# Side-chain replacements in a minibinder for Streptomyces kilB

The target is protein kilB from Streptomyces.

Target sequence: MNQLWASLIGVVLGGGMSYLAQLTTARQAARTEDKRQATQLAEARRAERLDVIREFIQLAQQGIRLAEERYEALDWSSGRTPEWLAAERALVERLWICERMILVLIGPKLYQLAWDYASAVHHVLWEDLGEPEAAWNHLRGPMNIFLNAAHEKLG

Starting binder sequence: SEEEIFENGLFYIAIYKDRQKVQEEIKEADDDEDAEEEYLANIKKIRQNLSTFIGYMAKYLSPDLRERLYAAEAA

Structure prediction before any mutation:
Amino acid sequence: MNQLWASLIGVVLGGGMSYLAQLTTARQAARTEDKRQATQLAEARRAERLDVIREFIQLAQQGIRLAEERYEALDWSSGRTPEWLAAERALVERLWICERMILVLIGPKLYQLAWDYASAVHHVLWEDLGEPEAAWNHLRGPMNIFLNAAHEKLG
Amino acid sequence: SEEEIFENGLFYIAIYKDRQKVQEEIKEADDDEDAEEEYLANIKKIRQNLSTFIGYMAKYLSPDLRERLYAAEAA
């Protein structure tokens, strides 16, 4: 297919026809460069969206694991060590930053689902639900909604 | 310690107030007539979630710290 276009350019003869072929080639080269730049930008923006979504999912999973550590403690005081509180605060701060990045890089609809999911993580970190499976039941809905929406944004 | 729990409470307040500010920015950028209704629903959810978290933390605070936390939430 590209050789067909090159053949058409090669058939054009004469000063005026040679000028038109040069002008067509220059316009085509400019369109090709614009398309390449647009493609490279789109790929970079997609990679940014993938990175922020992946980071958010990783942070949410760390929050679930941190909540499981609290449920394994004998009582509230045993599970709420200074180390746990520091880890919990660092996690919640990173989640908050990541939620904002989702807003900036992707948009408000996924952002709202992200803070729904993050709020569910906050709940299981602090609410006494009795056992780990109650924590999973609390998280399943917001998690699935976010993941489905994130899939559509990456697709 | 109860001071660490109190500081976490202040931190959650900052997060949830930031979420409220973001909802205002989304509403102002959207001229859709449904934007006001969606905004009010989201604000209500944010406030309810914050109140729940503050309530869990307040159980472990002295009356003085508890009152200070509630005051920060209301501000």
């Amino acid at each position: 297919m590209n050789q067909l276009w090159a053949s058409l350019i090669g058939v054009v003869l004469g000063g005026g026809m040679s000028y038109l072929a040069q002008l067509t080639t220059a316009r085509q080269a400019a369109r090709t460069e614009d398309k390449r730049q647009a493609t490279q930008l789109a790929e970079a923006r997609r990679a940014e969206r993938l990175d922020v979504i992946r980071e958010f999912i990783q942070l949410a999973q760390q929050g679930i694991r941190l909540a499981e550590e609290r449920y394994e403690a004998l009582d509230w005081s045993s599970g709420r060590t200074p180390e746990w509180l520091a880890a919990e605060r660092a996690l919640v701060e990173r989640l908050w930053i990541c939620e904002r990045m989702i807003l900036v890089l992707i948009g408000p609809k996924l952002y709202q689902l992200a803070w729904d999911y993050a709020s569910a993580v906050h709940h299981v970190l602090w609410e006494d639900l009795g056992e780990p499976e109650a924590a999973w039941n609390h998280l399943r809905g917001p998690m699935n909604i976010f993941l489905n929406a994130a899939h559509e944004k990456l697709g | 310690s109860e001071e660490e729990i109190f500081e976490n409470g202040l931190f959650y307040i900052a997060i949830y107030k930031d979420r409220q500010k973001v909802q205002e920015e989304i509403k102002e950028a959207d001229d859709d007539e449904d934007a006001e209704e969606e905004y009010l629903a989201n604000i209500k959810k944010i406030r309810q979630n914050l109140s729940t978290f503050i309530g869990y933390m307040a159980k472990y605070l002295s009356p003085d710290l508890r009152e200070r936390l509630y005051a920060a939430e209301a501000a």

Every structure and every effect on binding described here comes from computation rather than measurement.

## The start of helix 1

The first mutant carries E4→N, and its predicted binding is far weaker than that of its parent, the starting binder. E4 lies near the beginning of the binder's first helix, where it rests against target L85. Asparagine is one methylene group shorter and finds no lasting partner on the target. The binder also slips out of position: its I5 leaves target R80, and its F11 gives up target R89 and V92 while picking up I97. Glutamate may therefore be useful here for its carbon stem more than for its charge. The parent keeps E4.

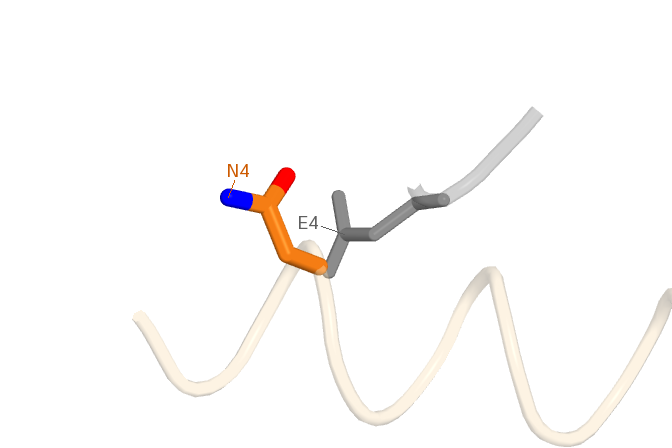
E4→N, with the parent overlaid on the new pose, the old side chain in gray and the new one in orange; target residues, blue in other close-ups, are too distant to be drawn. Dashes in these pictures mark polar contacts in a single prediction; the description keeps to bonds found in a majority of the models.

One helical turn along, N8→G brings a large predicted loss and is not kept. The amide of binder N8 forms a hydrogen bond with target E88. Glycine has no side chain to do this, and the binder adopts another orientation, in which the G8 backbone bonds to target R89. Glycine also tends to destabilize helices, so the missing amide and a looser backbone may both contribute.

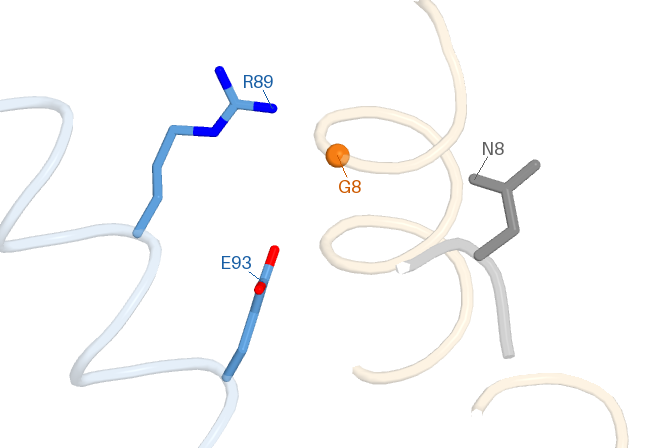
N8→G near target R89 and E93, with the parent overlaid on the new pose.

## Late helix 2 and the middle of helix 1

Y56→E, in the binder's second helix, is predicted to be tolerated. The tyrosine lies against target W126 and E127 and hydrogen-bonds to the latter. Glutamate stays in touch only with E127, bringing like charges together, while binder N8 gains a hydrogen bond to target R89. The contacts do not clearly explain why this costs so little, although solvent might screen the charges. With no advantage to the mutant, the parent stands.

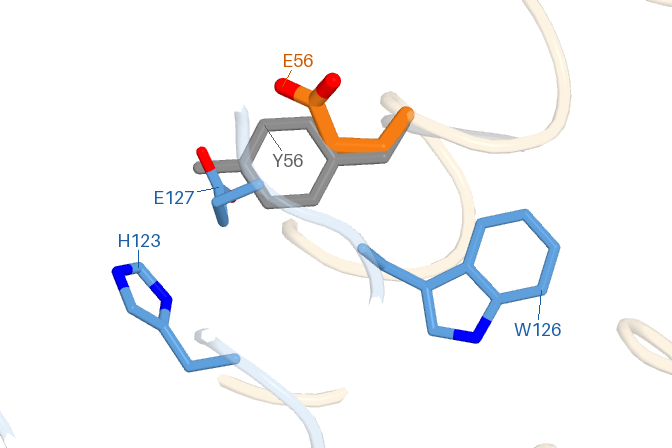
Y56→E beside target H123, W126 and E127.

With R19→L, predicted binding is greatly reduced. From helix 1, binder R19 forms a salt bridge with target E99, lies along W115 and hydrogen-bonds to S119. Arginine suits this mixed site because it pairs a long carbon stem with a charged tip. Leucine offers only a shorter nonpolar surface, and the mutant cannot be placed reliably on the target. R19 stays.

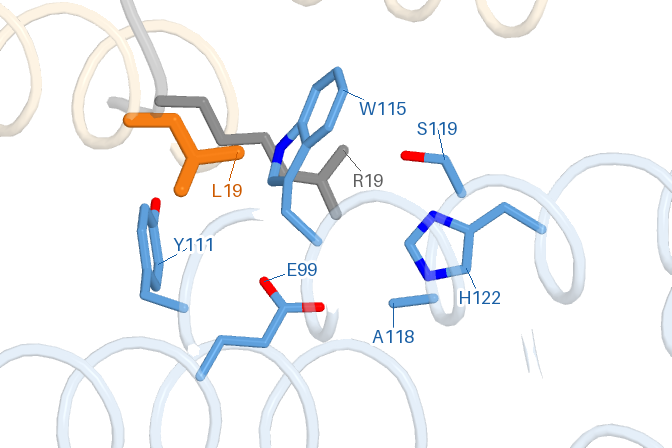
R19→L among target E99, Y111, W115, A118, S119 and H122.

Y16→F gives a clear predicted loss. Binder Y16, a turn earlier on the same helix, hydrogen-bonds to target S119 and H122 and leans on the H122 ring. Phenylalanine merely grazes S119, and a new contact between binder I5 and target L85 does not make up the difference. Because the two side chains differ only by a hydroxyl group, its hydrogen bonds probably matter, and they may also hold the ring against H122. The tyrosine is retained.

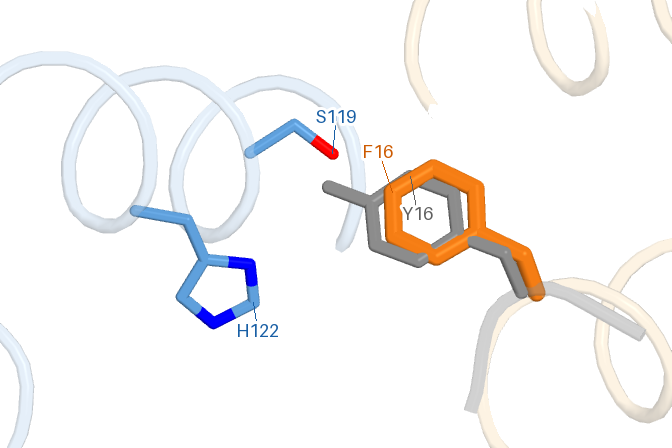
Y16→F next to target S119 and H122.

At the same position, Y16→Q is predicted to be severely damaging. Glutamine can form hydrogen bonds, but here it makes none of the tyrosine's and only brushes target W115. The binder moves, so that its Y12 loses target E88 and V92, and target L85 meets binder I5 and N8 instead of E4. A polar group alone seems insufficient without the reach and rigidity of the ring. The parent is unchanged.

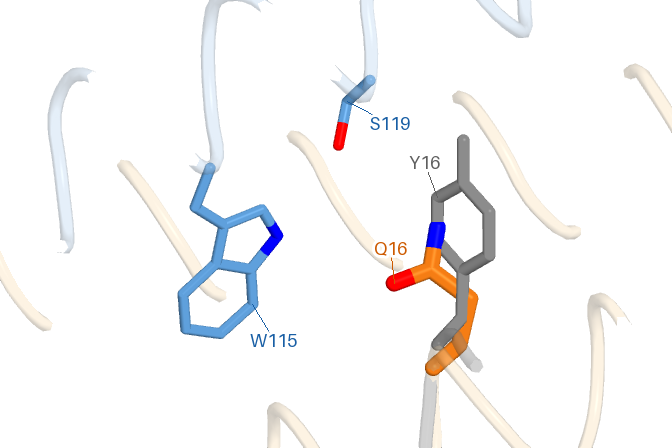
Y16→Q near target W115 and S119, with the parent overlaid on the new pose.

Predicted binding is much weaker for R19→P, which is also set aside. No dependable bound arrangement emerges. Proline cannot reproduce arginine's links to target E99, W115 and S119, and it lacks the backbone amide hydrogen that a helix needs. Yet the helix-friendly leucine also fares badly here, so removal of arginine's interactions is the simplest explanation for both mutants.

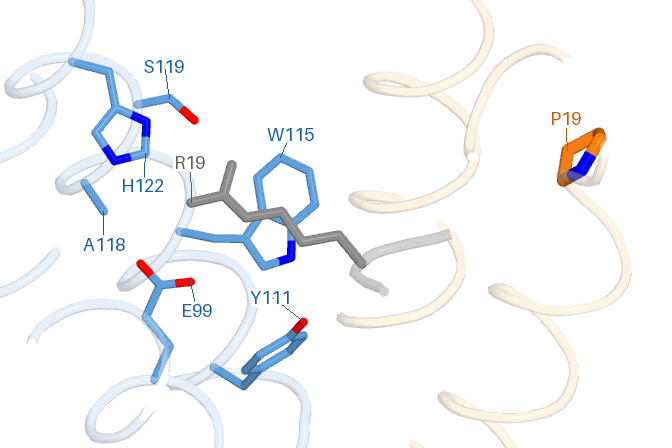
R19→P overlaid on the parent's pose, with target residues including E99, W115 and S119.

## Along the binding face of helix 1

The replacement Y12→T produces a large predicted loss. Binder Y12 hydrogen-bonds to target E88 and W126 and nestles among V92, H122 and W126, joining two target segments that are far apart in sequence. Threonine also has a hydroxyl, but it is probably too short to span this space, and its branched side chain is less suited to a helix. The mutant's position on the target is uncertain, and Y12 remains.

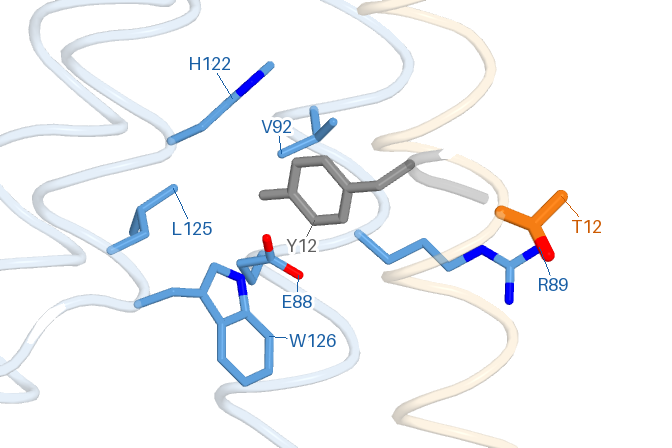
Y12→T overlaid on the parent's pose, with target residues including E88, V92, H122 and W126.

E4→H sharply reduces predicted binding. Whereas the parent's glutamate touches target L85, the histidine mutant yields no trustworthy complex from which to read contacts. A rigid, polar ring may, like asparagine's short amide, be a poor partner for a leucine side chain. The replacement is dropped.

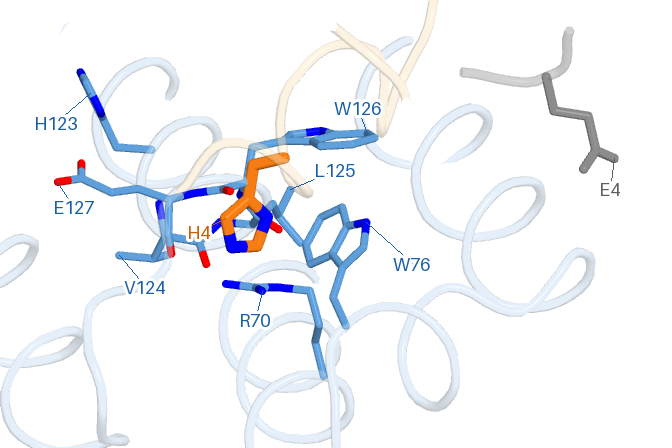
E4→H overlaid on the parent's pose, with target residues including R70, W76, H123 and W126.

For D18→M, the prediction is far weaker binding. Binder D18 sits against target W96, hydrogen-bonds to it and forms a salt bridge with R100. Methionine could in principle lie on a tryptophan ring, but it has no charge to pair with the arginine and accepts hydrogen bonds poorly. The mutant has no well-defined binding mode, which suggests that these polar links help to locate the helix. The starting binder is still the parent.

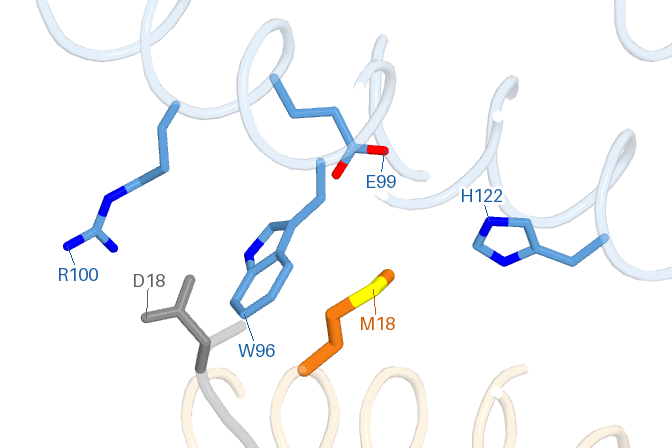
D18→M overlaid on the parent's pose, with target W96, E99, R100 and H122.

E4→L gives a clear predicted gain. Leucine keeps the contact with target L85 and extends it to P82. Nearby, binder I5 also reaches L85, while binder N8 bonds to the L85 backbone and settles against target R89. Binder Y12 does lose its packing with target W126. Taken with asparagine and histidine, this result suggests that position 4 favors aliphatic carbon: glutamate's stem supplies some, and leucine supplies more to the nonpolar patch. This mutant becomes the parent.

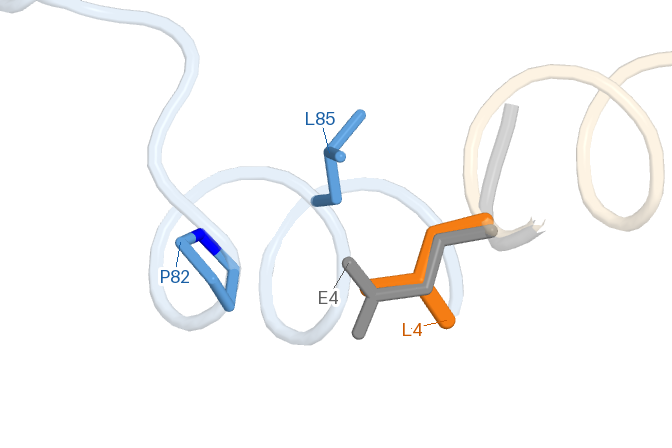
E4→L beside target P82 and L85.

## Facing the target's histidines

In the parent that now carries L4, Y16→R is predicted to be highly damaging. The replacement removes the tyrosine that bonds to target S119 and H122, and the resulting complex is too uncertain to interpret. Arginine has ample length and can donate hydrogen bonds, but it is flexible and charged. Together with phenylalanine and glutamine, it points to a site that prefers a hydroxyl held on a rigid ring. Y16 is kept.

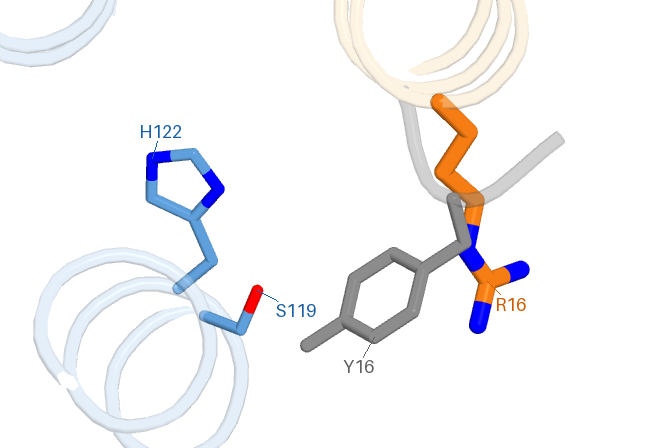
Y16→R next to target S119 and H122.

With F53→L, in helix 2, predicted binding is stronger. The parent's phenylalanine touches target H122, H123 and W126, and leucine keeps the same partners. The differences appear around it: binder Y12 regains its packing with target W126, binder N49 meets target H123, and binder Y60 reaches target W76. A plausible reading is that the smaller side chain fills the site while letting its neighbors approach more closely. The new parent carries E4→L + F53→L.

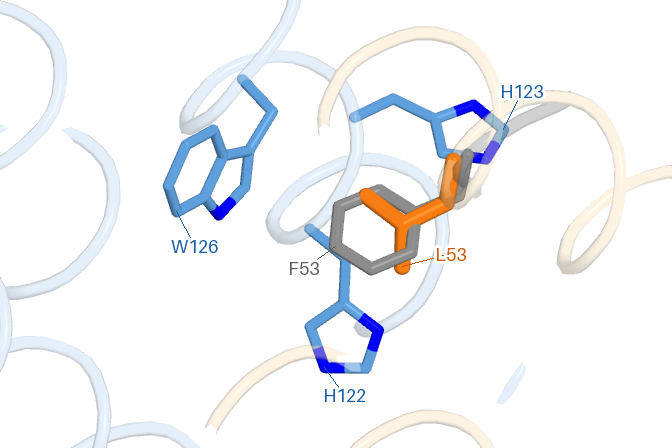
F53→L beside target H122, H123 and W126.

## Around target W96 and W115

F11→R leaves predicted binding essentially unchanged. On helix 1, binder F11 covers a surface formed by target R89, V92, E93 and W96. Arginine keeps only E93 and W96 but adds a salt bridge to E93. The charge pair seems to compensate for the lost packing, so quite different chemistries can serve here. The parent retains F11.

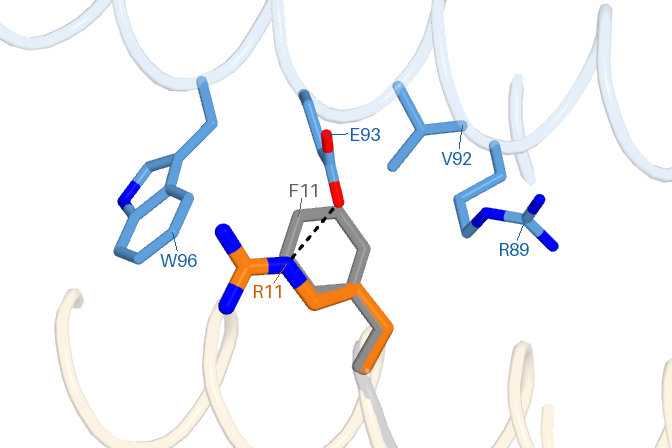
F11→R among target R89, V92, E93 and W96.

Later in helix 1, Q23→T is predicted to be tolerated. Binder Q23 touches target Q112 and hydrogen-bonds to it, whereas the shorter threonine makes only glancing contact with target W115. Packing between binder Y12 and target W126 also lapses. The bond to Q112 apparently contributes little, perhaps because water can satisfy these amides equally well. The replacement is not carried forward.

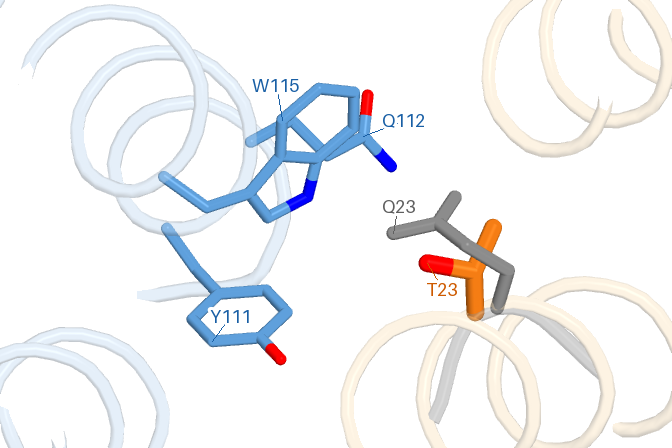
Q23→T near target Y111, Q112 and W115.

Neither a predicted gain nor a loss of any note follows from K45→Y. On helix 2, binder K45 lies against target W115 and forms a salt bridge with D116. Tyrosine contacts both residues and substitutes a hydrogen bond for the salt bridge, while binder Y12 again loses its packing with target W126. Each side chain offers a nonpolar body and a polar tip, which may explain their equivalence. The parent keeps its lysine.

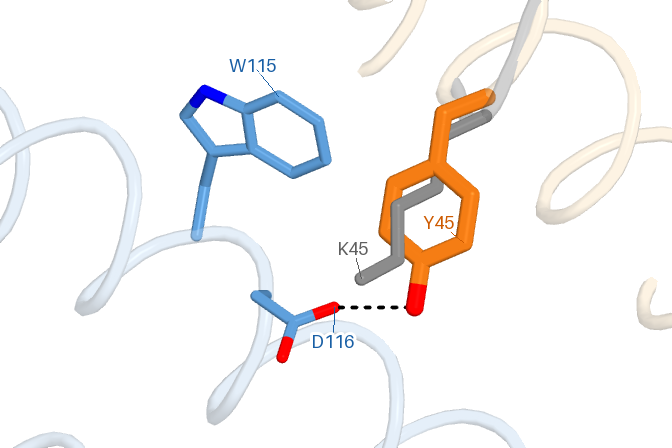
K45→Y beside target W115 and D116.

D18→W leads to a large predicted loss and is not adopted. It removes the aspartate that engages target W96 and R100, and no credible placement of the binder results. Tryptophan's bulk may crowd the site. However, the slimmer methionine is also predicted to be very damaging, so the missing carboxylate is the likelier common cause.

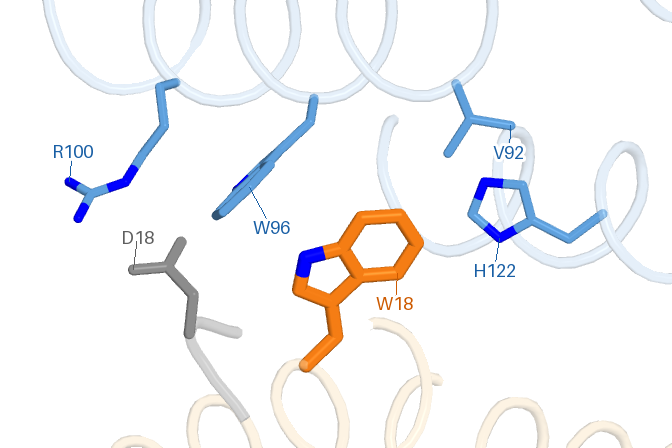
D18→W overlaid on the parent's pose, with target V92, W96, R100 and H122.

## The interface as a whole

The best design in the series carries E4→L + F53→L. Its predicted binding is far stronger than that of the starting binder, and its interface is modelled with confidence.

Final binder sequence: SEELIFENGLFYIAIYKDRQKVQEEIKEADDDEDAEEEYLANIKKIRQNLSTLIGYMAKYLSPDLRERLYAAEAA

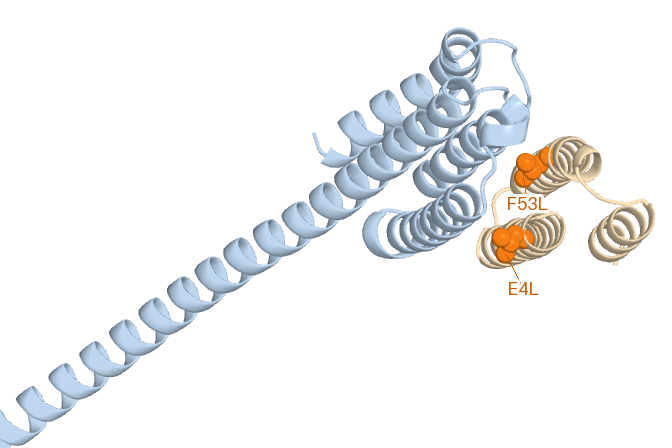
The final complex, with the target in pale blue, the binder in pale orange and the side chains from E4→L + F53→L as orange spheres.

Against kilB, the predictions favor a binder whose first helix carries closely matched polar groups. These are a tyrosine at position 12 that bridges target E88 and W126, a tyrosine at 16 for target S119 and H122, an aspartate at 18 for target W96 and R100, and an arginine at 19 for target E99, W115 and S119. Asparagine at 8, facing target E88, is much preferred to glycine. Among the residues tried, leucine is favored both at position 4, against target P82 and L85, and at position 53, against target H122, H123 and W126.

Binder positions 11, 23, 45 and 56 appear more permissive, although each is sampled with only one replacement. The predictions argue against asparagine or histidine at 4, glycine at 8 and a short side chain at 12. They also disfavor giving up the ring or hydroxyl at 16, or exchanging the charged residues at 18 and 19 for nonpolar ones.